Researcher: The target is a DUF3908 domain-containing protein from Lysinibacillus.

Target sequence: MEYSNFKQSVYDGVLDNRGTLNRIIKYVDELLKEDIIAFYAKNLLNQNQTELFYFSSKGIYRVLVNGDSFICHFNNSEIVTKQIQIPQYSNEEHYLKVTFANGESIELNNVEDSNEDWQNEYSRFLKELYLVI

Starting nanobody sequence: QVQLQESGGGLVQAGGSLRLSCAASGSTSSINAVGWYRQAPGKEREQVAGIYSNGGTYYADSVKGRFTISRDNDTVYLQMNSLKPEDTAVYYCAAHEPSKSYPFKYTSYWGQGTQVTVSS

Predicted starting complex, target first:
């Protein structure tokens, strides 16, 4: 999932919450600079549930949109397990679960995290993410 | 396909008001976002306001409290109050349709633009 394409869509005014998303981009780009190994986004067209995942060499930043504000959560705990469920068809439910030594987990799903049109591309994003984390 | 027609531009004195209209026609059901953009001579185009399918809105800092975006069916309005000479620009309406195959890709449909001139 290309962070540069996400940034461009925010700057072009295509996504809801542009004001908050502009602030998130400025915050994360200053914090991480070029240290973004992977980027993943949940619920891009549902402003109250948009959550951004930045996978960095330092750990994982999760940024939750919350109206005119955002919540940034940092987890630098070691990954102890990762699991992916891959069904027969790309638009069916793929499920990625990552468990950390501190007991936290991340659960990603191409059907729940996207809209009907993007489920095929999200399945590819989950498979790629599983390989790099 | 979506066609956009702007109207409501013109010449106004500083402190005055104008209301821009953007009438959309064609296949509008997949439009996620409609925005008003402006471009002054020698400057890059900038978004001044946006309205989204979920009812959310956006305003640039330079126009907050003075401009109001609204929607009535397939027509999007920009109410511009307390106009200043620096608001002088061509104002464009744009509608954005998300790609059916890839996140963060979109098709944009642009109006022809309407001139707004604010005299001191």
């Amino acid at each position: 999932m290309e962070y540069s394409n996400f940034k461009q869509s925010v700057y072009d005014g295509v996504l809801d919450n542009r004001g908050t998303l502009n602030r998130i981009i400025k915050y994360v780009d200053e914090l991480l600079k070029e240290d973004i190994i992977a980027f993943y986004a949940k619920n891009l067209l549902n402003q109250n549930q948009t959550e951004l995942f930045y996978f960095s060499s330092k750990g994982i930043y999760r940024v939750l949109v919350n109206g005119d504000s955002f919540i940034c959560h940092f987890n630098n705990s070691e990954i102890v397990t990762k699991q992916i469920q891959i069904p027969q068809y790309s638009n069916e439910e793929h499920y990625l679960k990552v468990t950390f030594a501190n007991g936290e987990s991340i659960e990603l799903n191409n059907v729940e995290d996207s809209n009907e049109d993007w489920q095929n591309e999200y399945s590819r994003f989950l498979k790629e993410l599983y390989l790099v984390i | 396909q979506v066609q956009l027609q702007e109207s409501g531009g013109g010449l106004v004195q500083a402190g005055g008001s104008l209301r821009l209209s953007c009438a959309a026609s064609g296949s509008t059901s997949s439009i996620n976002a409609v925005g008003w953009y402006r471009q002054a001579p020698g400057k890059e185009r900038e978004q001044v306001a946006g309205i989204y399918s979920n009812g959310g809105t956006y305003y640039a800092d330079s126009v907050k409290g003075r401009f109001t975006i609204s929607r009535d069916n397939d027509t999007v309005y920009l109410q511009m109050n307390s106009l200043k000479p620096e608001d002088t620009a061509v104002y464009y309406c744009a509608a954005h349709e998300p790609s059916k195959s890839y996140p963060f890709k979109y098709t944009s449909y642009w109006g022809q633009g309407t001139q707004v001139t604010v005299s001191s």

Modeller: Every structure and outcome here is computed, and none is measured.

Researcher: Should I prioritize P98A, in CDR3, when choosing which binders to make?

Modeller: No, predicted binding falls, so the start remains the running best. The proline only grazes target L45 and W118, and alanine finds no lasting contact. Proline's rigid ring may matter mainly for shaping the loop.

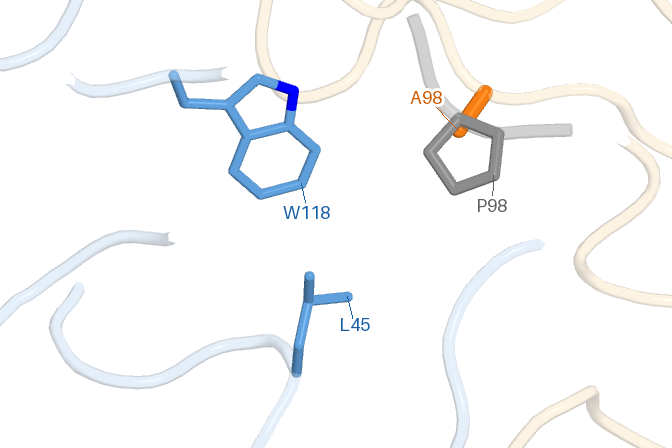
P98A beside target L45 and W118, with the old side chain gray, the new one orange and target residues blue. Here and below, any dashes link polar atoms that lie close in one sampled model; the text counts only contacts that most of the models share.

Researcher: Say whether S101T with F104I, both in CDR3, raises binding.

Modeller: It does in the prediction, and the pair becomes the running best. Threonine, like serine, just brushes target D117, W118 and E121. Isoleucine keeps phenylalanine's packing against target N5, F6 and L44 but gives up M1 and F39. Those contacts don't explain the gain, and neither swap can be credited alone.

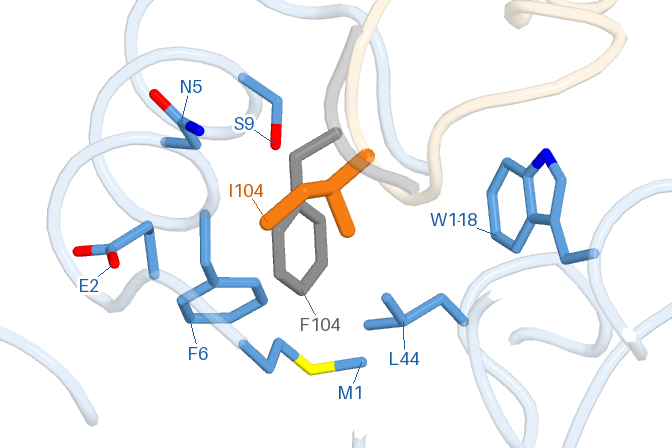
F104I near target M1, N5, F6 and L44.

Researcher: Is binding worse or better with Y102E and Y106N in CDR3?

Modeller: Far worse, as modelled, so both are dropped. Binder Y102 rests against target E121, while binder Y106 lies over target S9, D12 and V14 and hydrogen-bonds to D12. The variant cannot be placed reliably. Charge repulsion at 102 and a missing ring at 106 are both possible causes.

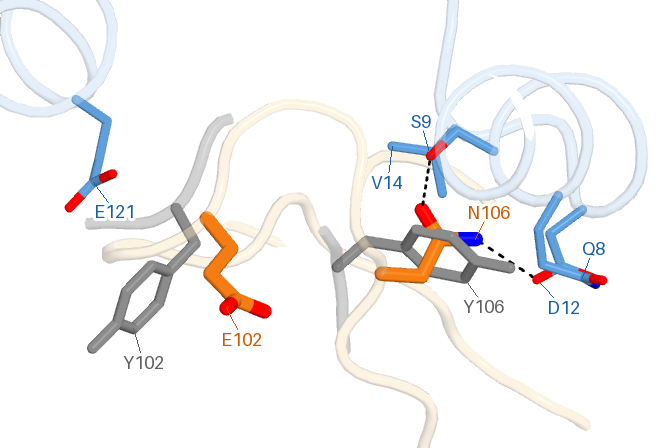
Y106N and Y102E with target S9, D12, V14 and E121.

Researcher: Is binding lost with Y52R in CDR2?

Modeller: No, a gain is predicted, and R52 joins the running best. Tyrosine hydrogen-bonds to the target backbone at G13 and touches L15 and D16. Arginine bonds to the backbone of G13, V14 and L15 and forms a salt bridge with D16. Its positive, donor-rich tip probably suits this loop's carbonyls and acidic side chain.

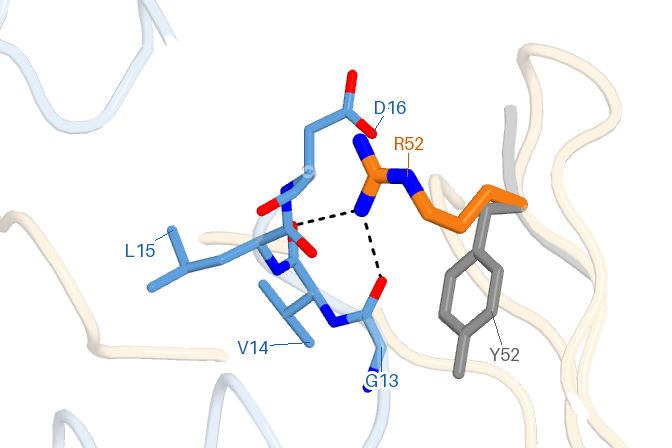
Y52R against target G13, V14, L15 and D16, with the old binder laid onto the new pose.

Researcher: Is the CDR3 variant P103Q worth pursuing?

Modeller: No, it is expected to bind far worse. Proline nestles among target W118, E121, Y122 and F125. Of these, glutamine keeps only W118, reaching instead to L15 and the backbone of V14. A compact nonpolar ring seems to suit that aromatic patch better than a flexible amide.

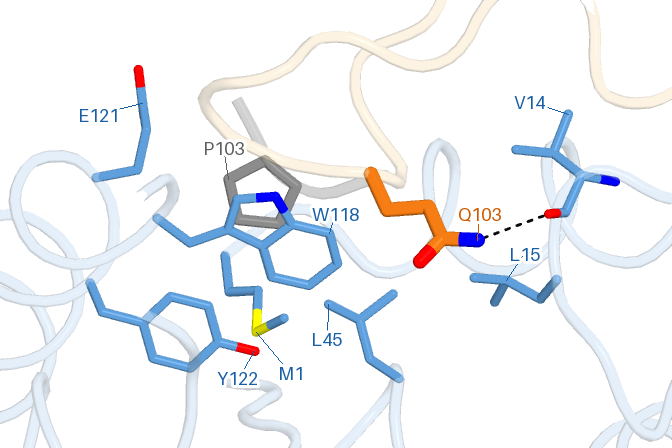
P103Q with target V14, L15, W118, E121 and Y122.

Researcher: What consequence does Y106R have for binding?

Modeller: Computed binding becomes far weaker. In the running best, this tyrosine covers target Q8, S9, D12 and V14, hydrogen-bonding to D12 and the Q8 backbone. With arginine there is no trustworthy pose, so a positive charge near D12 apparently cannot replace the ring and hydroxyl.

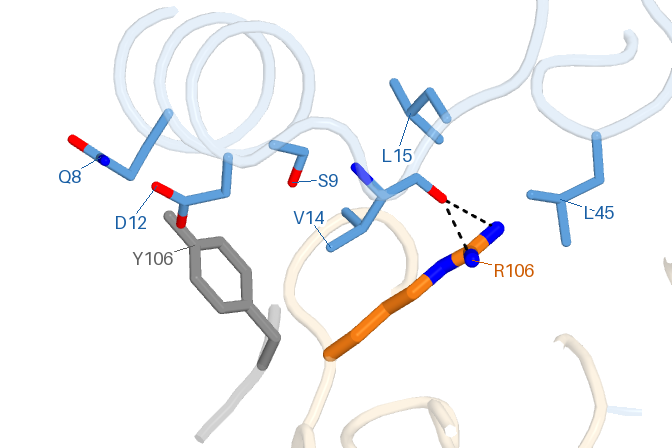
Y106R near target Q8, S9, D12 and V14.

Researcher: Should I prioritize N32F in CDR1?

Modeller: No, predicted binding falls sharply. Both side chains touch target V14, but only asparagine hydrogen-bonds to its backbone. Binder K100 also loses contact with target D117. Added hydrophobic bulk seems a poor trade for that bond.

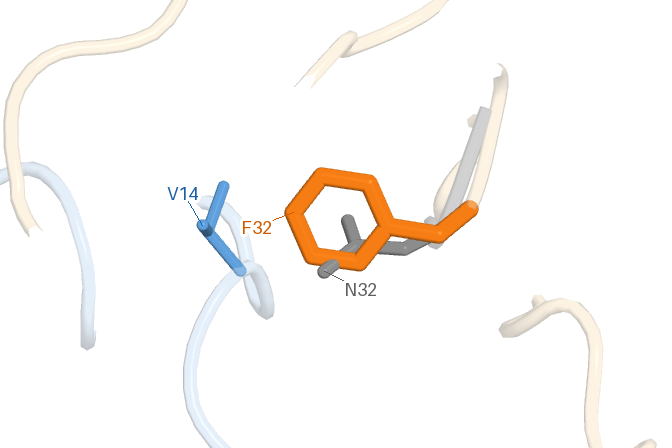
N32F beside target V14.

Researcher: Say whether Y58E in CDR2 with T101R in CDR3 raises binding.

Modeller: It doesn't; it greatly lowers modelled binding. Glutamate still lies against target R18, as tyrosine does, and arginine turns a glancing contact into a salt bridge with target E121. However, binder R52 loses its bonds to the target backbone at G13 and V14. That may outweigh the new charge pair, though this step cannot separate the swaps.

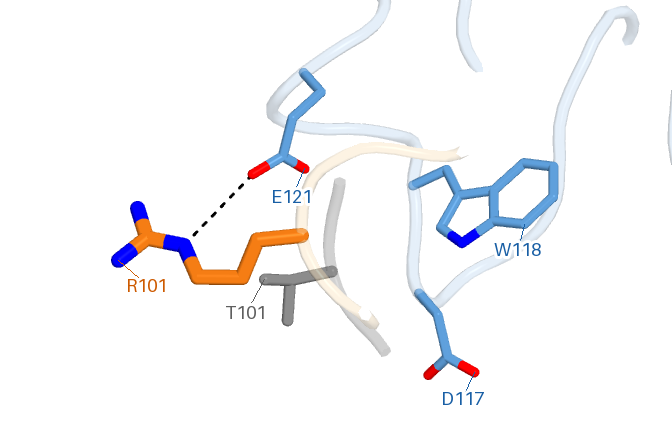
T101R with target D117, W118 and E121.

Researcher: Is binding worse or better with Y102D and I104F?

Modeller: Far worse, by prediction. Binder Y102 contacts target E121 and F125 and hydrogen-bonds to R124. Aspartate keeps only E121, putting two negative charges close together. Phenylalanine at 104 regains its broader starting contacts. Repulsion is a plausible cause, but the reversion may contribute too.

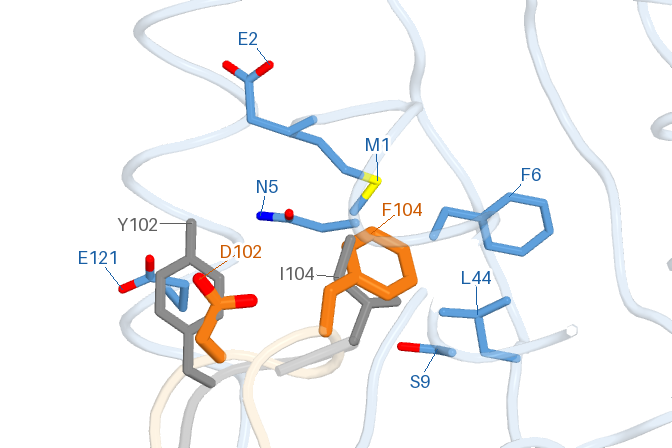
I104F and Y102D with target M1, N5, F6, L44 and E121.

Researcher: Is binding lost with Y106S?

Modeller: Yes, predicted binding declines steeply, and the pose becomes uncertain. Serine keeps a hydroxyl but is presumably too short to span target Q8, S9, D12 and V14 as tyrosine does.

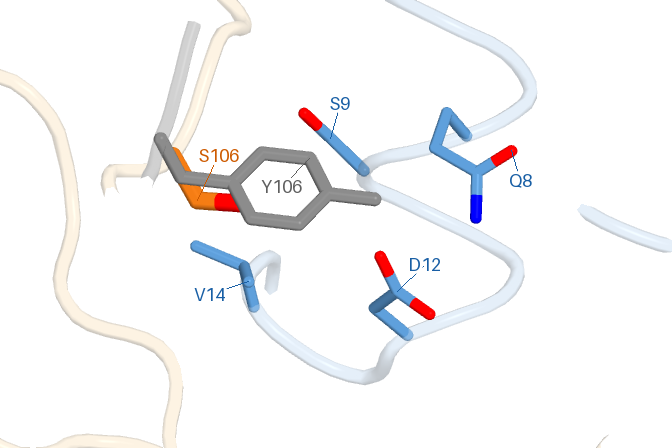
Y106S beside target Q8, S9, D12 and V14.

Researcher: Is the variant with N32I and Y58G worth pursuing?

Modeller: No, it is modelled to bind far worse. Isoleucine touches target V14 without asparagine's bond to the backbone, and glycine gives up nearly all of tyrosine's contact with target R18. Either loss could matter, and the first echoes N32F.

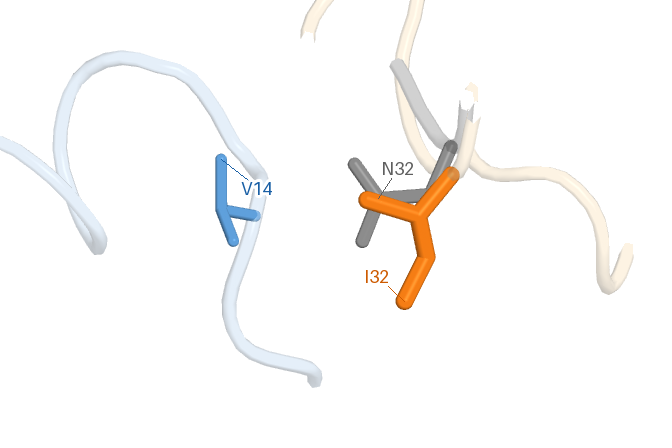
N32I next to target V14.

Researcher: What consequence does Y102F have?

Modeller: Expected binding becomes weaker. Phenylalanine keeps target E121 and F125 and adds M1, L44, W118 and Y122, but has no hydroxyl to bond with R124. Wider nonpolar contact does not appear to be what this position needs.

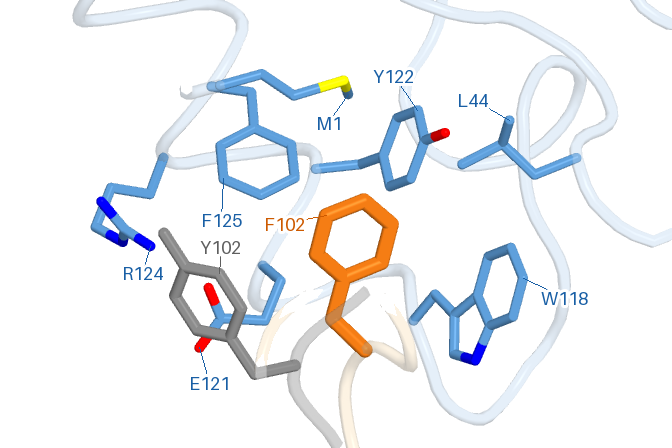
Y102F among target M1, L44, W118, E121, Y122, R124 and F125.

Researcher: Should I prioritize K100D in CDR3?

Modeller: No, computed binding falls a long way. Lysine leans on target D117, and its backbone hydrogen-bonds to target W118. Aspartate hardly reaches either, and binder P103 loses target E121. An acid beside D117 may push the loop away.

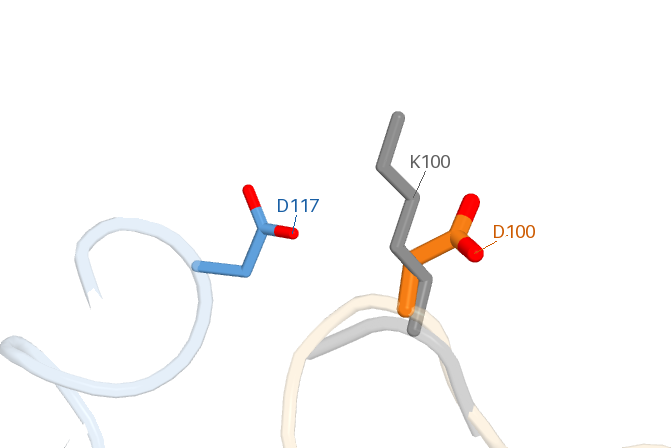
K100D beside target D117.

Researcher: Say whether P103Y raises binding.

Modeller: It doesn't; it lowers predicted binding. Tyrosine meets target L45 and W118 but abandons proline's contacts with E121, Y122 and F125. Binder K100 also loses its hold on the target, suggesting that the larger ring rearranges the loop.

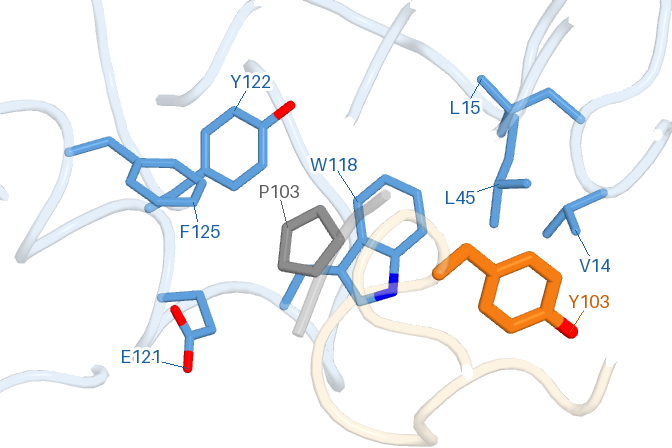
P103Y with target L45, W118, E121, Y122 and F125.

Researcher: Is binding worse or better with N54Q in CDR2?

Modeller: Neither; it is predicted to be about the same, and the running best keeps N54. Asparagine hydrogen-bonds to target D16, while glutamine has no stable partner. That bond looks dispensable, perhaps because binder R52 also engages D16.

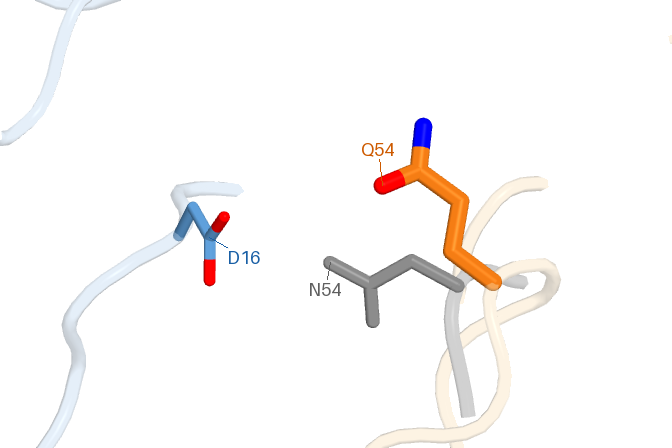
N54Q near target D16.

Researcher: Is binding lost with Y102H?

Modeller: No, a large gain is predicted, and H102 enters the running best. Histidine keeps the packing against target E121 and F125 without the bond to R124, so losing that bond cannot alone explain Y102F. A smaller, polar ring may suit this partly charged, partly aromatic spot, but the contacts don't account for so large a gain.

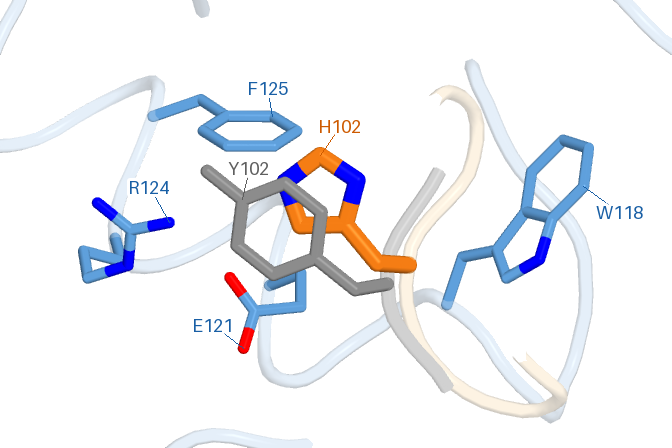
Y102H with target W118, E121, R124 and F125.

Researcher: Is the variant with Y58T and P103M worth pursuing?

Modeller: No, it is expected to bind far worse. Threonine retains contact with target R18. Methionine keeps target M1, W118 and Y122, adds L44 and bonds through its backbone to E121, but both it and binder H102 lose target F125. That fits a preference for proline, although Y58T may share the blame.

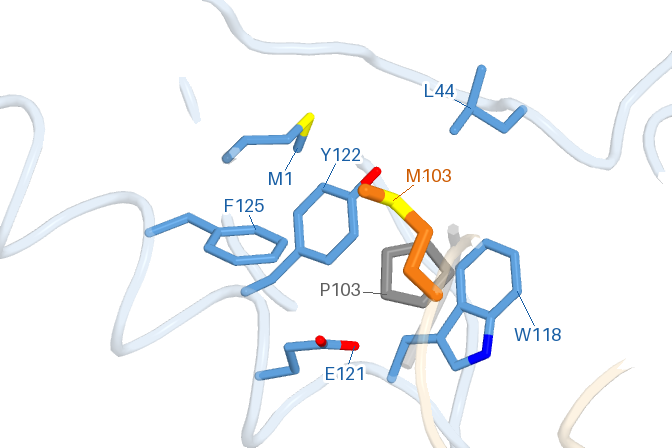
P103M among target M1, L44, W118, E121, Y122 and F125.

Researcher: Which design is best overall?

Modeller: The one carrying Y52R, S101T, Y102H and F104I. It is predicted to bind far better than the start, with a confidently modelled interface.

Final sequence: QVQLQESGGGLVQAGGSLRLSCAASGSTSSINAVGWYRQAPGKEREQVAGIRSNGGTYYADSVKGRFTISRDNDTVYLQMNSLKPEDTAVYYCAAHEPSKTHPIKYTSYWGQGTQVTVSS

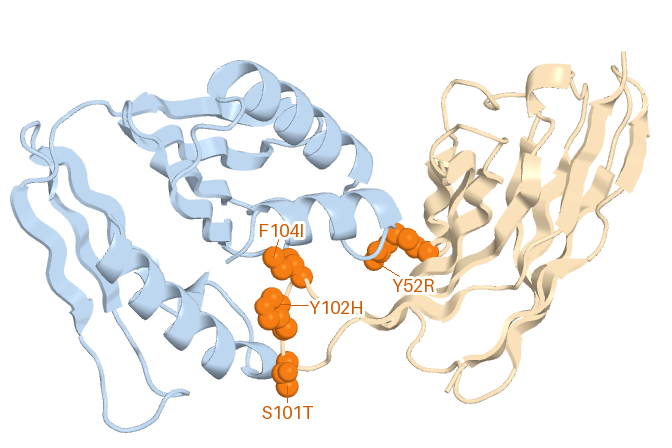
The whole final complex, with the target pale blue, the binder pale orange and side chains that differ from the start as orange spheres.

Researcher: What does this target want from a binder?

Modeller: Along the target's G13 to D16 loop, the predictions favor hydrogen-bond donors: arginine at binder position 52, which also pairs with D16, and asparagine at 32. They strongly favor tyrosine at 106, covering target Q8, S9, D12 and V14.

Against the target helix from W118 to F125, they favor proline at binder position 103 and histidine at 102, with lysine kept at 100. Isoleucine at 104, against target N5 and F6, is supported only together with threonine at 101. Tyrosine at 58 is the cautious choice beside target R18, since it is never swapped alone, while 54 tolerates glutamine.

The predictions disfavor acids at binder 100 and probably 102, near target D117 and E121, as well as hydrophobic replacements at 32, larger side chains at 103 and removal of the ring at 106.